Side-chain changes in a minibinder against flavodoxin

The target was flavodoxin from Paceibacterota bacterium: MKNLLIYGTLTGNTENVAQQIKTLVEESAKELEIKNINQTSIADISAVENLLIVASSTWDDGLPCSDMADFLEESAQDLPDLAGKKLAFFGCGDSNYVQFCKAVDILEETFTKKGGEKICNSLKIDGYVEDEGNQEKIKNFAKEITQSL

The starting binder was: KEYSDRRRFEFEIEAGGNRYEIEIEYYRYRGKPRWRVEVVGPRNRSYYEALKIAFDKLAREHGVSVMPQL

The predicted pose of the binder on its target:
């Protein structure tokens, strides 16, 4: 697969954003496959040819959601060399919490250590995905990704 | 490598004229808190508010405190 988005979701908000990004990317005649992290293997990540997008909502102590946290704890040491790959990151959070979208920062650190190039600013969704401000952020993120493909 | 402290909570929440059925499972994996959530109900702004209400009830009624950024 050329381009892959892997996401962790508990309430479906991150999955909702992932689906919207996929739709926008495909409207520009580009390909993007999305997978839930609980159905993602190291082999899936190793097979990425061009772009890897990684996403999670933020939970206790700024950590990723349960499925993503489990993946990182069990498998991060087995992540492939990502040199020559493009990276992008996003997540859902709530700015009423001090560690707003901290999971996104954790994902950035974890994956960029493997050599990939982060191609745009990370997308941090505050609250309700369908709010006008969040919708604009999603559209801009998808546009930047499409322009880099 | 061990799961412990499994608890399951069910809530019926009304928000924005909609009825939500919310199931929250709490457990520990290697001593760290983990969560699973399932929601039946329309996916709009009241969905987000219903989840906030459910976690608030969880804290008040069962003493399980969590910081869900949803």
């Amino acid at each position: 697969m050329k381009n892959l988005l892997i996401y962790g979701t508990l309430t479906g908000n991150t999955e909702n954003v992932a689906q919207q990004i996929k739709t926008l990317v495909e409207e520009s005649a580009k390909e993007l496959e999305i997978k839930n992290i609980n159905q993602t293997s190291i082999a899936d990540i190793s097979a990425v040819e061009n772009l890897l997008i990684v996403a999670s909502s933020t939970w206790d102590d700024g950590l990723p959601c349960s499925d993503m946290a489990d993946f990182l704890e069990e498998s991060a040491q087995d992540l492939p060399d990502l040199a020559g790959k493009k990276l992008a990151f996003f997540g859902c959070g709530d700015s009423n919490y001090v560690q707003f979208c901290k999971a996104v920062d954790i994902l950035e650190e974890t994956f960029t250590k493997k050599g990939g190039e982060k191609i745009c600013n990370s997308l941090k969704i505050d609250g309700y995905v369908e709010d006008e401000g969040n919708q604009e952020k999603i559209k801009n993120f998808a546009k930047e990704i499409t322009q880099s493909l | 490598k061990e799961y412990s402290d499994r608890r399951r909570f069910e809530f019926e929440i009304e928000a924005g004229g909609n009825r939500y059925e919310i199931e929250i499972e709490y457990y520990r994996y290697r001593g760290k808190p983990r969560w699973r959530v399932e929601v039946v109900g329309p996916r709009n702004r009241s969905y987000y508010e219903a989840l906030k209400i459910a976690f608030d009830k969880l804290a008040r009624e069962h003493g399980v405190s969590v910081m869900p950024q949803l």

Every structure and binding outcome described here was predicted by computer, and none was measured.

1. With R34I/Y48R, the binder's predicted hold on the target loosened. In the starting design, our first parent, R34 on the third strand formed salt bridges with target D70 and E73, while Y48 in the helix hydrogen-bonded to target D94. The variant could not be placed reliably. Isoleucine cannot form salt bridges, but either change may have been responsible.

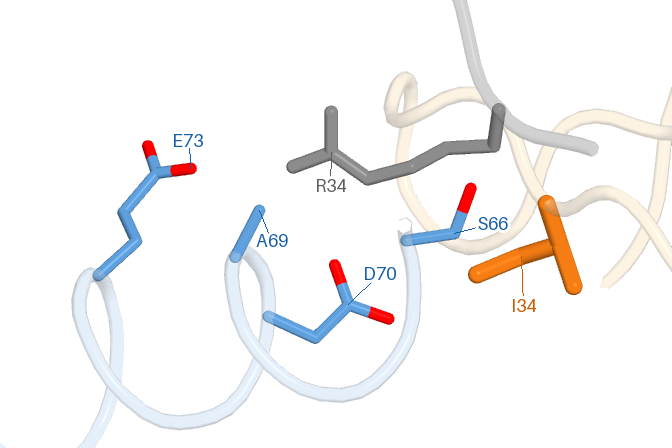
R34I beside target S66, D70 and E73, with the old side chain gray, the new one orange and target residues blue. In every panel, a dashed line is a polar contact in that particular model; the text counts only contacts that most of the models share.

2. The K32P/Q69D variant, modelled with the target, was seemingly a weaker binder. The parent's strand residue K32 paired with target E73, and its tail residue Q69 hydrogen-bonded to the backbone of target D94, Q99 and C101. No dependable arrangement emerged. Proline removes a charge and can disrupt strands, while aspartate lacks glutamine's reach and side-chain hydrogen-bond donor.

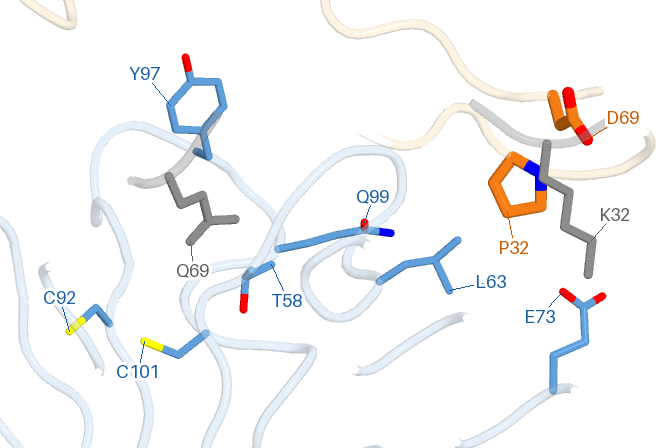
K32P/Q69D laid onto the parent's pose, near target T58, E73, Q99 and C101.

3. Following R34K/Q69R, the binder was predicted to bind much more weakly, and its position became uncertain. Lysine kept the positive charge suited to target D70 and E73. That casts suspicion on arginine, perhaps too long for the loop pocket that held binder Q69, although the changes were not separated.

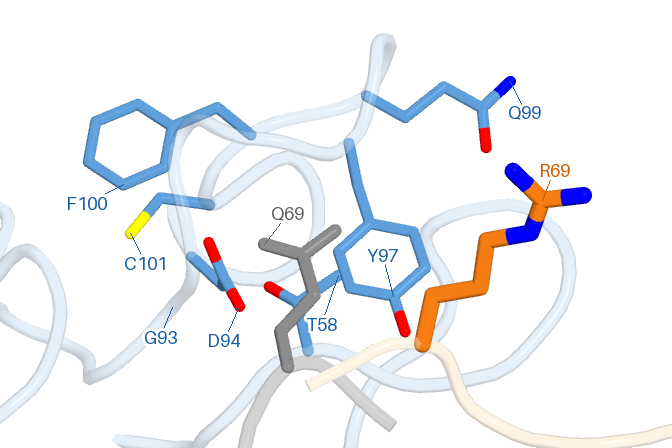
Q69R superimposed on the parent's pose, among target T58, G93, D94 and Y97.

4. With R34H/R45S, the computed grip slackened. In the parent's helix, R45 lay against target Y128 and formed a salt bridge with target D131. The new contacts were unresolved, but a mostly neutral histidine and a small serine would plausibly give up charge pairing at two separate acidic patches.

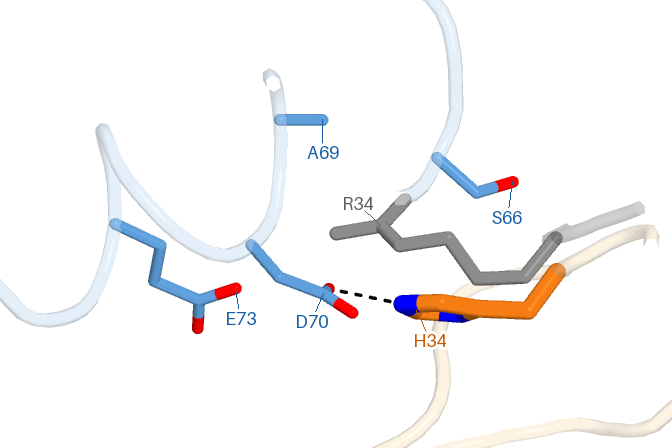
R34H beside target S66, A69, D70 and E73.

5. The P68A/Q69S variant appeared to be a weaker binder when modelled. In the parent's tail, P68 rested on target W59, and Q69 fitted among target T58, G93, D94 and Y97. Both replacements were smaller and probably left space unfilled, though there was no trustworthy complex to inspect.

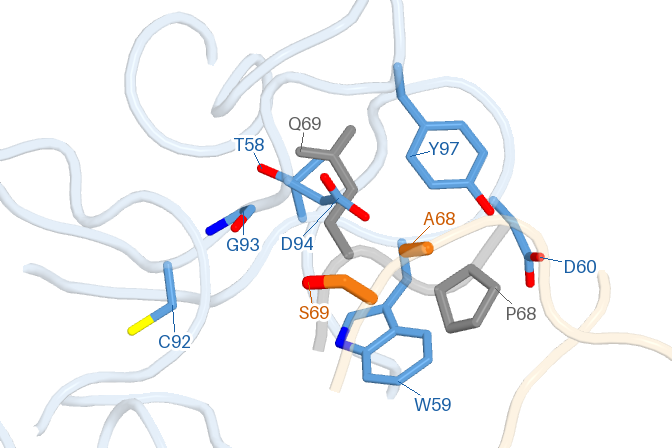
P68A/Q69S with target T58, W59, D94 and Y97.

6. Following M67E, the binder was predicted to bind more strongly, and this variant became the parent. Like methionine, the glutamate in the tail leaned on target Y97 and hydrogen-bonded through its backbone to target D60. These unchanged contacts did not explain the gain, which was surprising for an acid beside an acidic loop.

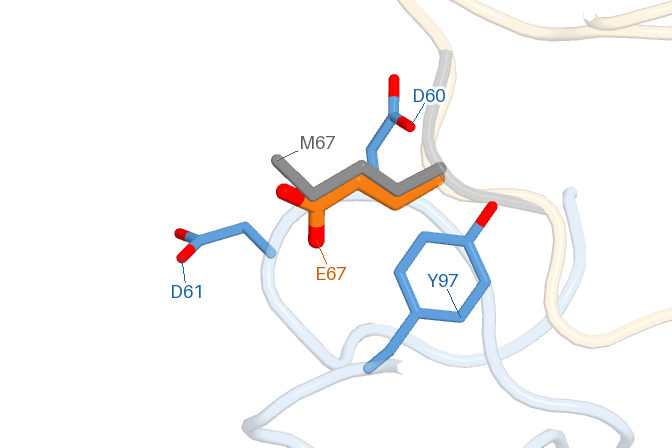
M67E next to target D60, D61 and Y97.

7. With R30N/E67F, the modelled hold loosened sharply. Binder loop residue 30 went from grazing target E74 to hydrogen-bonding with E73. Binder F67 kept glutamate's contacts and added a backbone hydrogen bond to target Y97. However, binder Y29 and L70 lost their packing against target E74 and W59, respectively, which may have outweighed the additions.

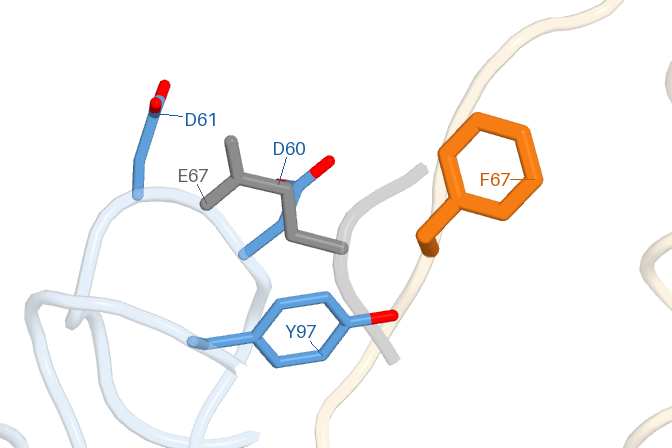
E67F next to target D60, D61 and Y97.

8. The Y26R/V66T variant, modelled in the complex, was seemingly a stronger binder, and both changes were kept. Position 26, on the binder's second strand, had no lasting target contact before or after. In the tail, V66 had rested on target W59, whereas T66 only brushed target D60. Binder W35 gained a hydrogen bond to D60, so the benefit may have been indirect.

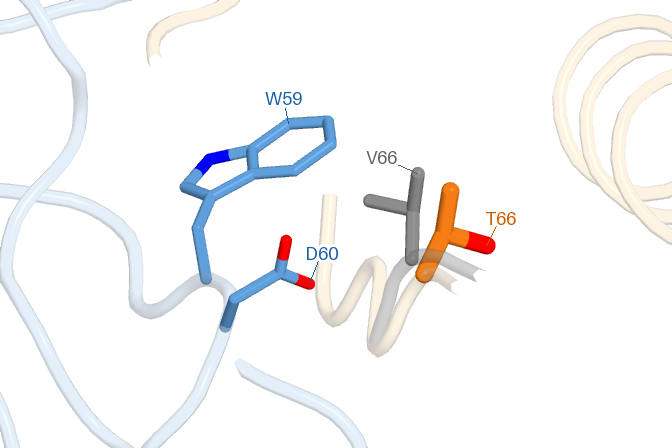
V66T near target W59 and D60.

9. Following W35R/E67W, predicted binding was far weaker. On the parent's third strand, W35 had packed against target W59 and hydrogen-bonded to target D60 and, through its backbone, S66. The variant found no convincing placement. Losing the aromatic ring at binder position 35, adding a bulky one at 67, or both could have been the cause.

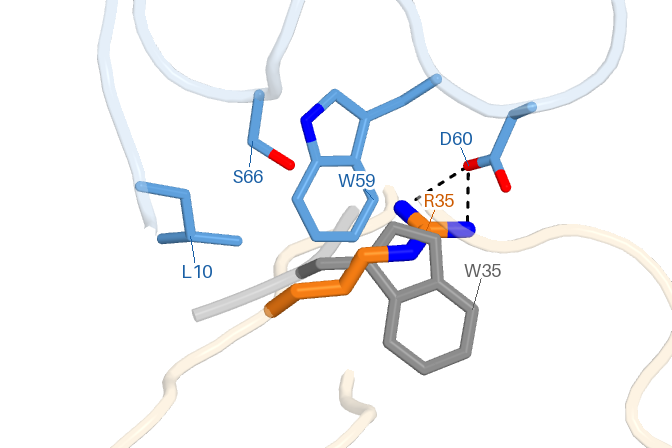
W35R among target L10, W59, D60 and S66.

10. With K1R/E67Y, the predicted hold weakened greatly. The parent's N-terminal K1 formed a salt bridge with target E74, but arginine made no steady contact despite its similar charge. Binder Y67 preserved the contacts with target D60 and Y97. The lost bridge was the visible cost, although a penalty from tyrosine could not be excluded.

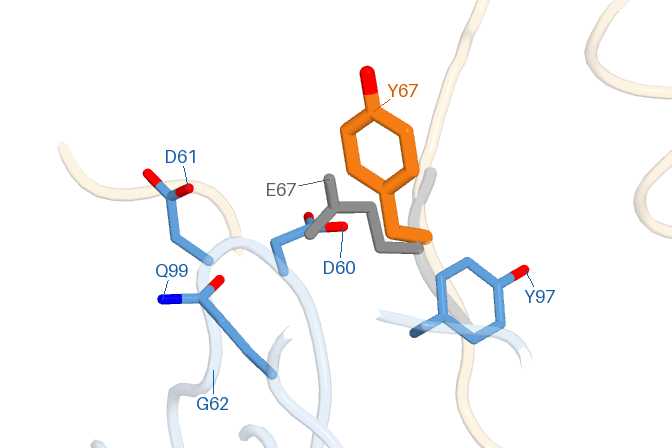
E67Y beside target D60, D61 and Y97.

11. The L51Y/Q69L variant looked a much weaker binder in the model. In the binder's helix, Y51 kept leucine's contact with target T11 and also reached W59. Binder L69 touched only target W59, giving up glutamine's hydrogen bonds to target T58, D94, Q99 and C101. A hydrocarbon side chain cannot satisfy backbone polar groups, making this the likelier cause.

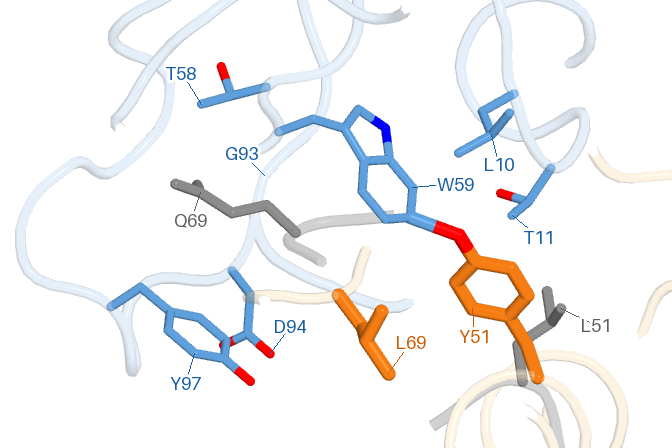
L51Y/Q69L with target T11, T58, W59, D94 and Y97.

12. Following E14Y/W35Y, the binder was computed to bind more strongly, giving us a new parent. Position 14, on its first strand, made no steady target contact either way. Binder Y35 retained tryptophan's contacts and added packing against target D60, while binder R36 gained a salt bridge with target D67. A smaller ring bearing a hydroxyl may suit this aromatic and acidic patch, though W35Y was never tested alone.

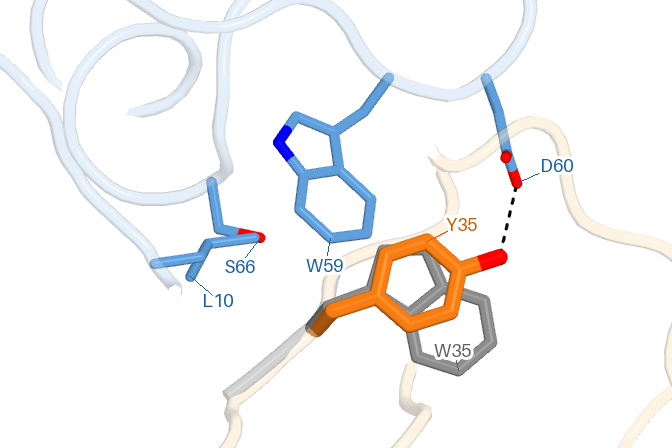
W35Y among target L10, W59, D60 and S66.

13. With F55I/E67M, the computed hold became much looser. The parent's helix residue F55 lay against target W59, a contact the shorter isoleucine lost. Binder E67, despite the like charges nearby, had hydrogen-bonded to the backbone of target D61 and rested on Y97; methionine engaged only target D60. Binder Y35 also lost its D60 contacts, so several losses probably combined.

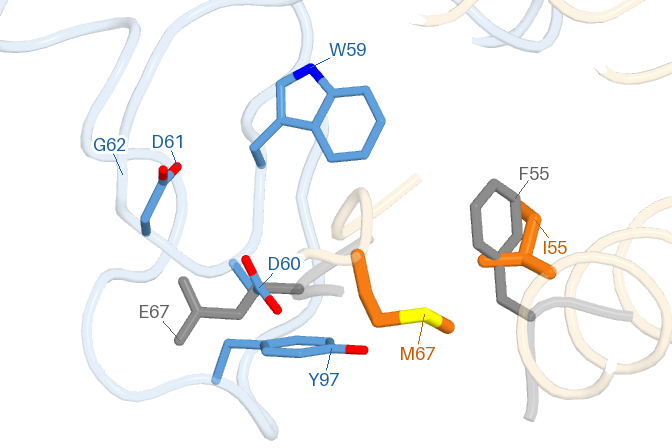
F55I/E67M near target W59, D60, D61 and Y97.

14. The R30Y/N44V variant was, as modelled, a far weaker binder. Both binder loop positions only skimmed the target before and after, 30 near target E73 and 44 near target Y128. Elsewhere, binder K1 and R36 lost their salt bridges, and Y48 shifted from target G127 to N13. The local contacts explained little, suggesting an indirect effect.

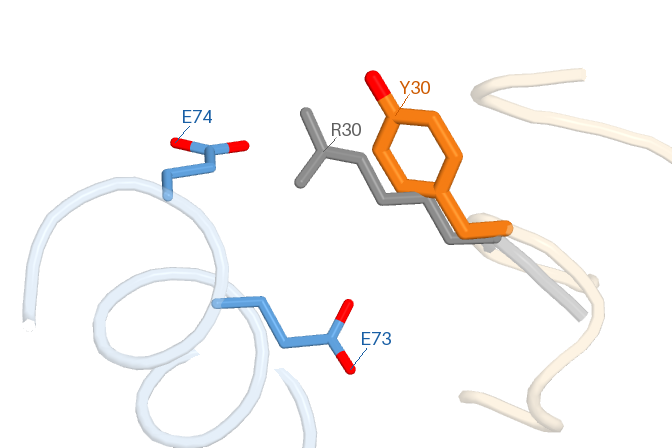
R30Y near target E73 and E74.

15. Following R43H/E67D, the binder was expected to bind much more weakly. Its loop residue H43 settled against target G12, which arginine had only grazed. Aspartate at binder position 67 kept the contacts with target D60 and Y97 but lacked the hydrogen bond to the backbone of D61. Glutamate's extra length may therefore have mattered, though histidine could share the blame.

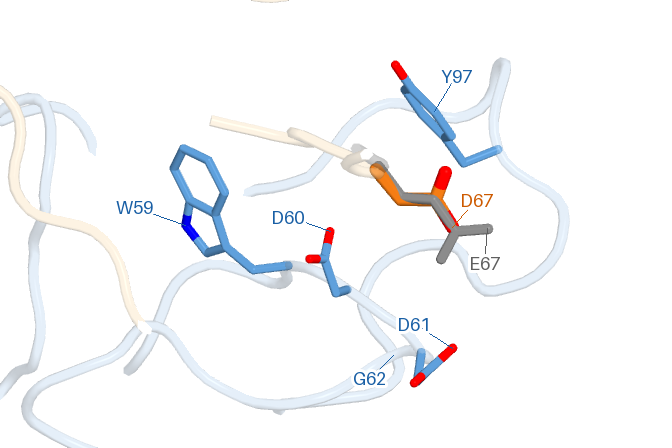
E67D beside target W59, D60, D61 and Y97.

16. With E67M/L70D, the modelled grip slackened greatly. Methionine made only glancing contacts where glutamate had hydrogen-bonded. At the binder's last position, aspartate kept the backbone bond to target T11 and met C92, but lost leucine's contacts with target N13 and W59. Binder Y35 also let go of target D60. An acid was probably a poor substitute for leucine against tryptophan.

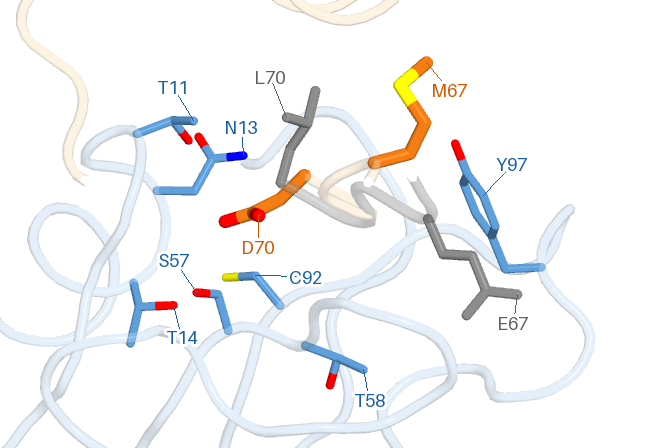
E67M/L70D with target T11, N13, C92 and Y97.

17. The V64I variant, modelled with the target, was seemingly a weaker binder. Neither side chain at this binder loop position made steady target contact. Yet binder Y35 and Y48 lost their packing against target W59 and Y128, respectively, and binder R36 lost its salt bridge. The extra bulk may have nudged the binder's own structure.

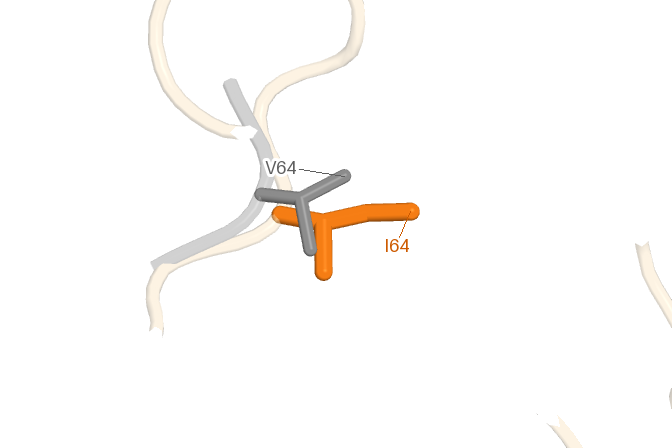
V64I, with no target residue close enough to be drawn.

The best design was variant 12, carrying E14Y/Y26R/W35Y/V66T/M67E. It was predicted to bind far better than the starting design, with a confidently modelled interface.

Its sequence was: KEYSDRRRFEFEIYAGGNRYEIEIERYRYRGKPRYRVEVVGPRNRSYYEALKIAFDKLAREHGVSTEPQL

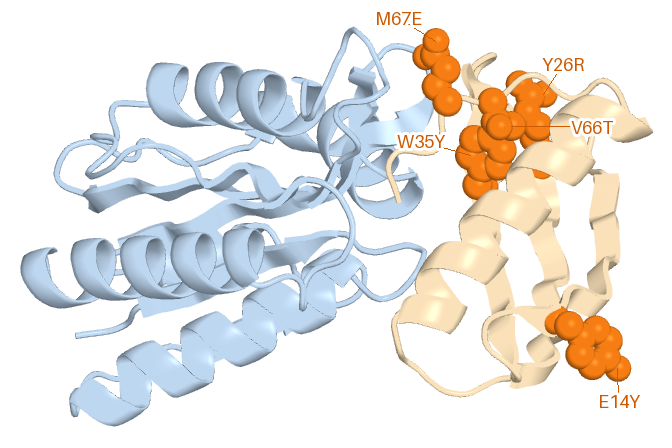
The whole final complex, with the target pale blue, the binder pale orange and side chains that differ from the start as orange spheres.

So what did this target want? The predictions favored a binder tail lying along the target's loops, with glutamine at 69 bonding to their backbone and glutamate at 67 against target Y97. Around target W59, they favored aromatic and hydrophobic side chains: binder Y35, F55, P68 and L70, with Y35 also hydrogen-bonding to target D60. Positive binder residues met the acidic surface, with K1, R34 and R36 facing target D67, D70 and E74, and binder R45 facing target D131.

The predictions disfavored every variant that replaced binder R34, E67 or Q69, or removed a ring beside target W59. Those changes all came in pairs, so their individual costs remained uncertain. The predictions also argued against assuming that peripheral binder loop positions were free to vary, since even isoleucine in place of valine at 64 weakened the modelled binding.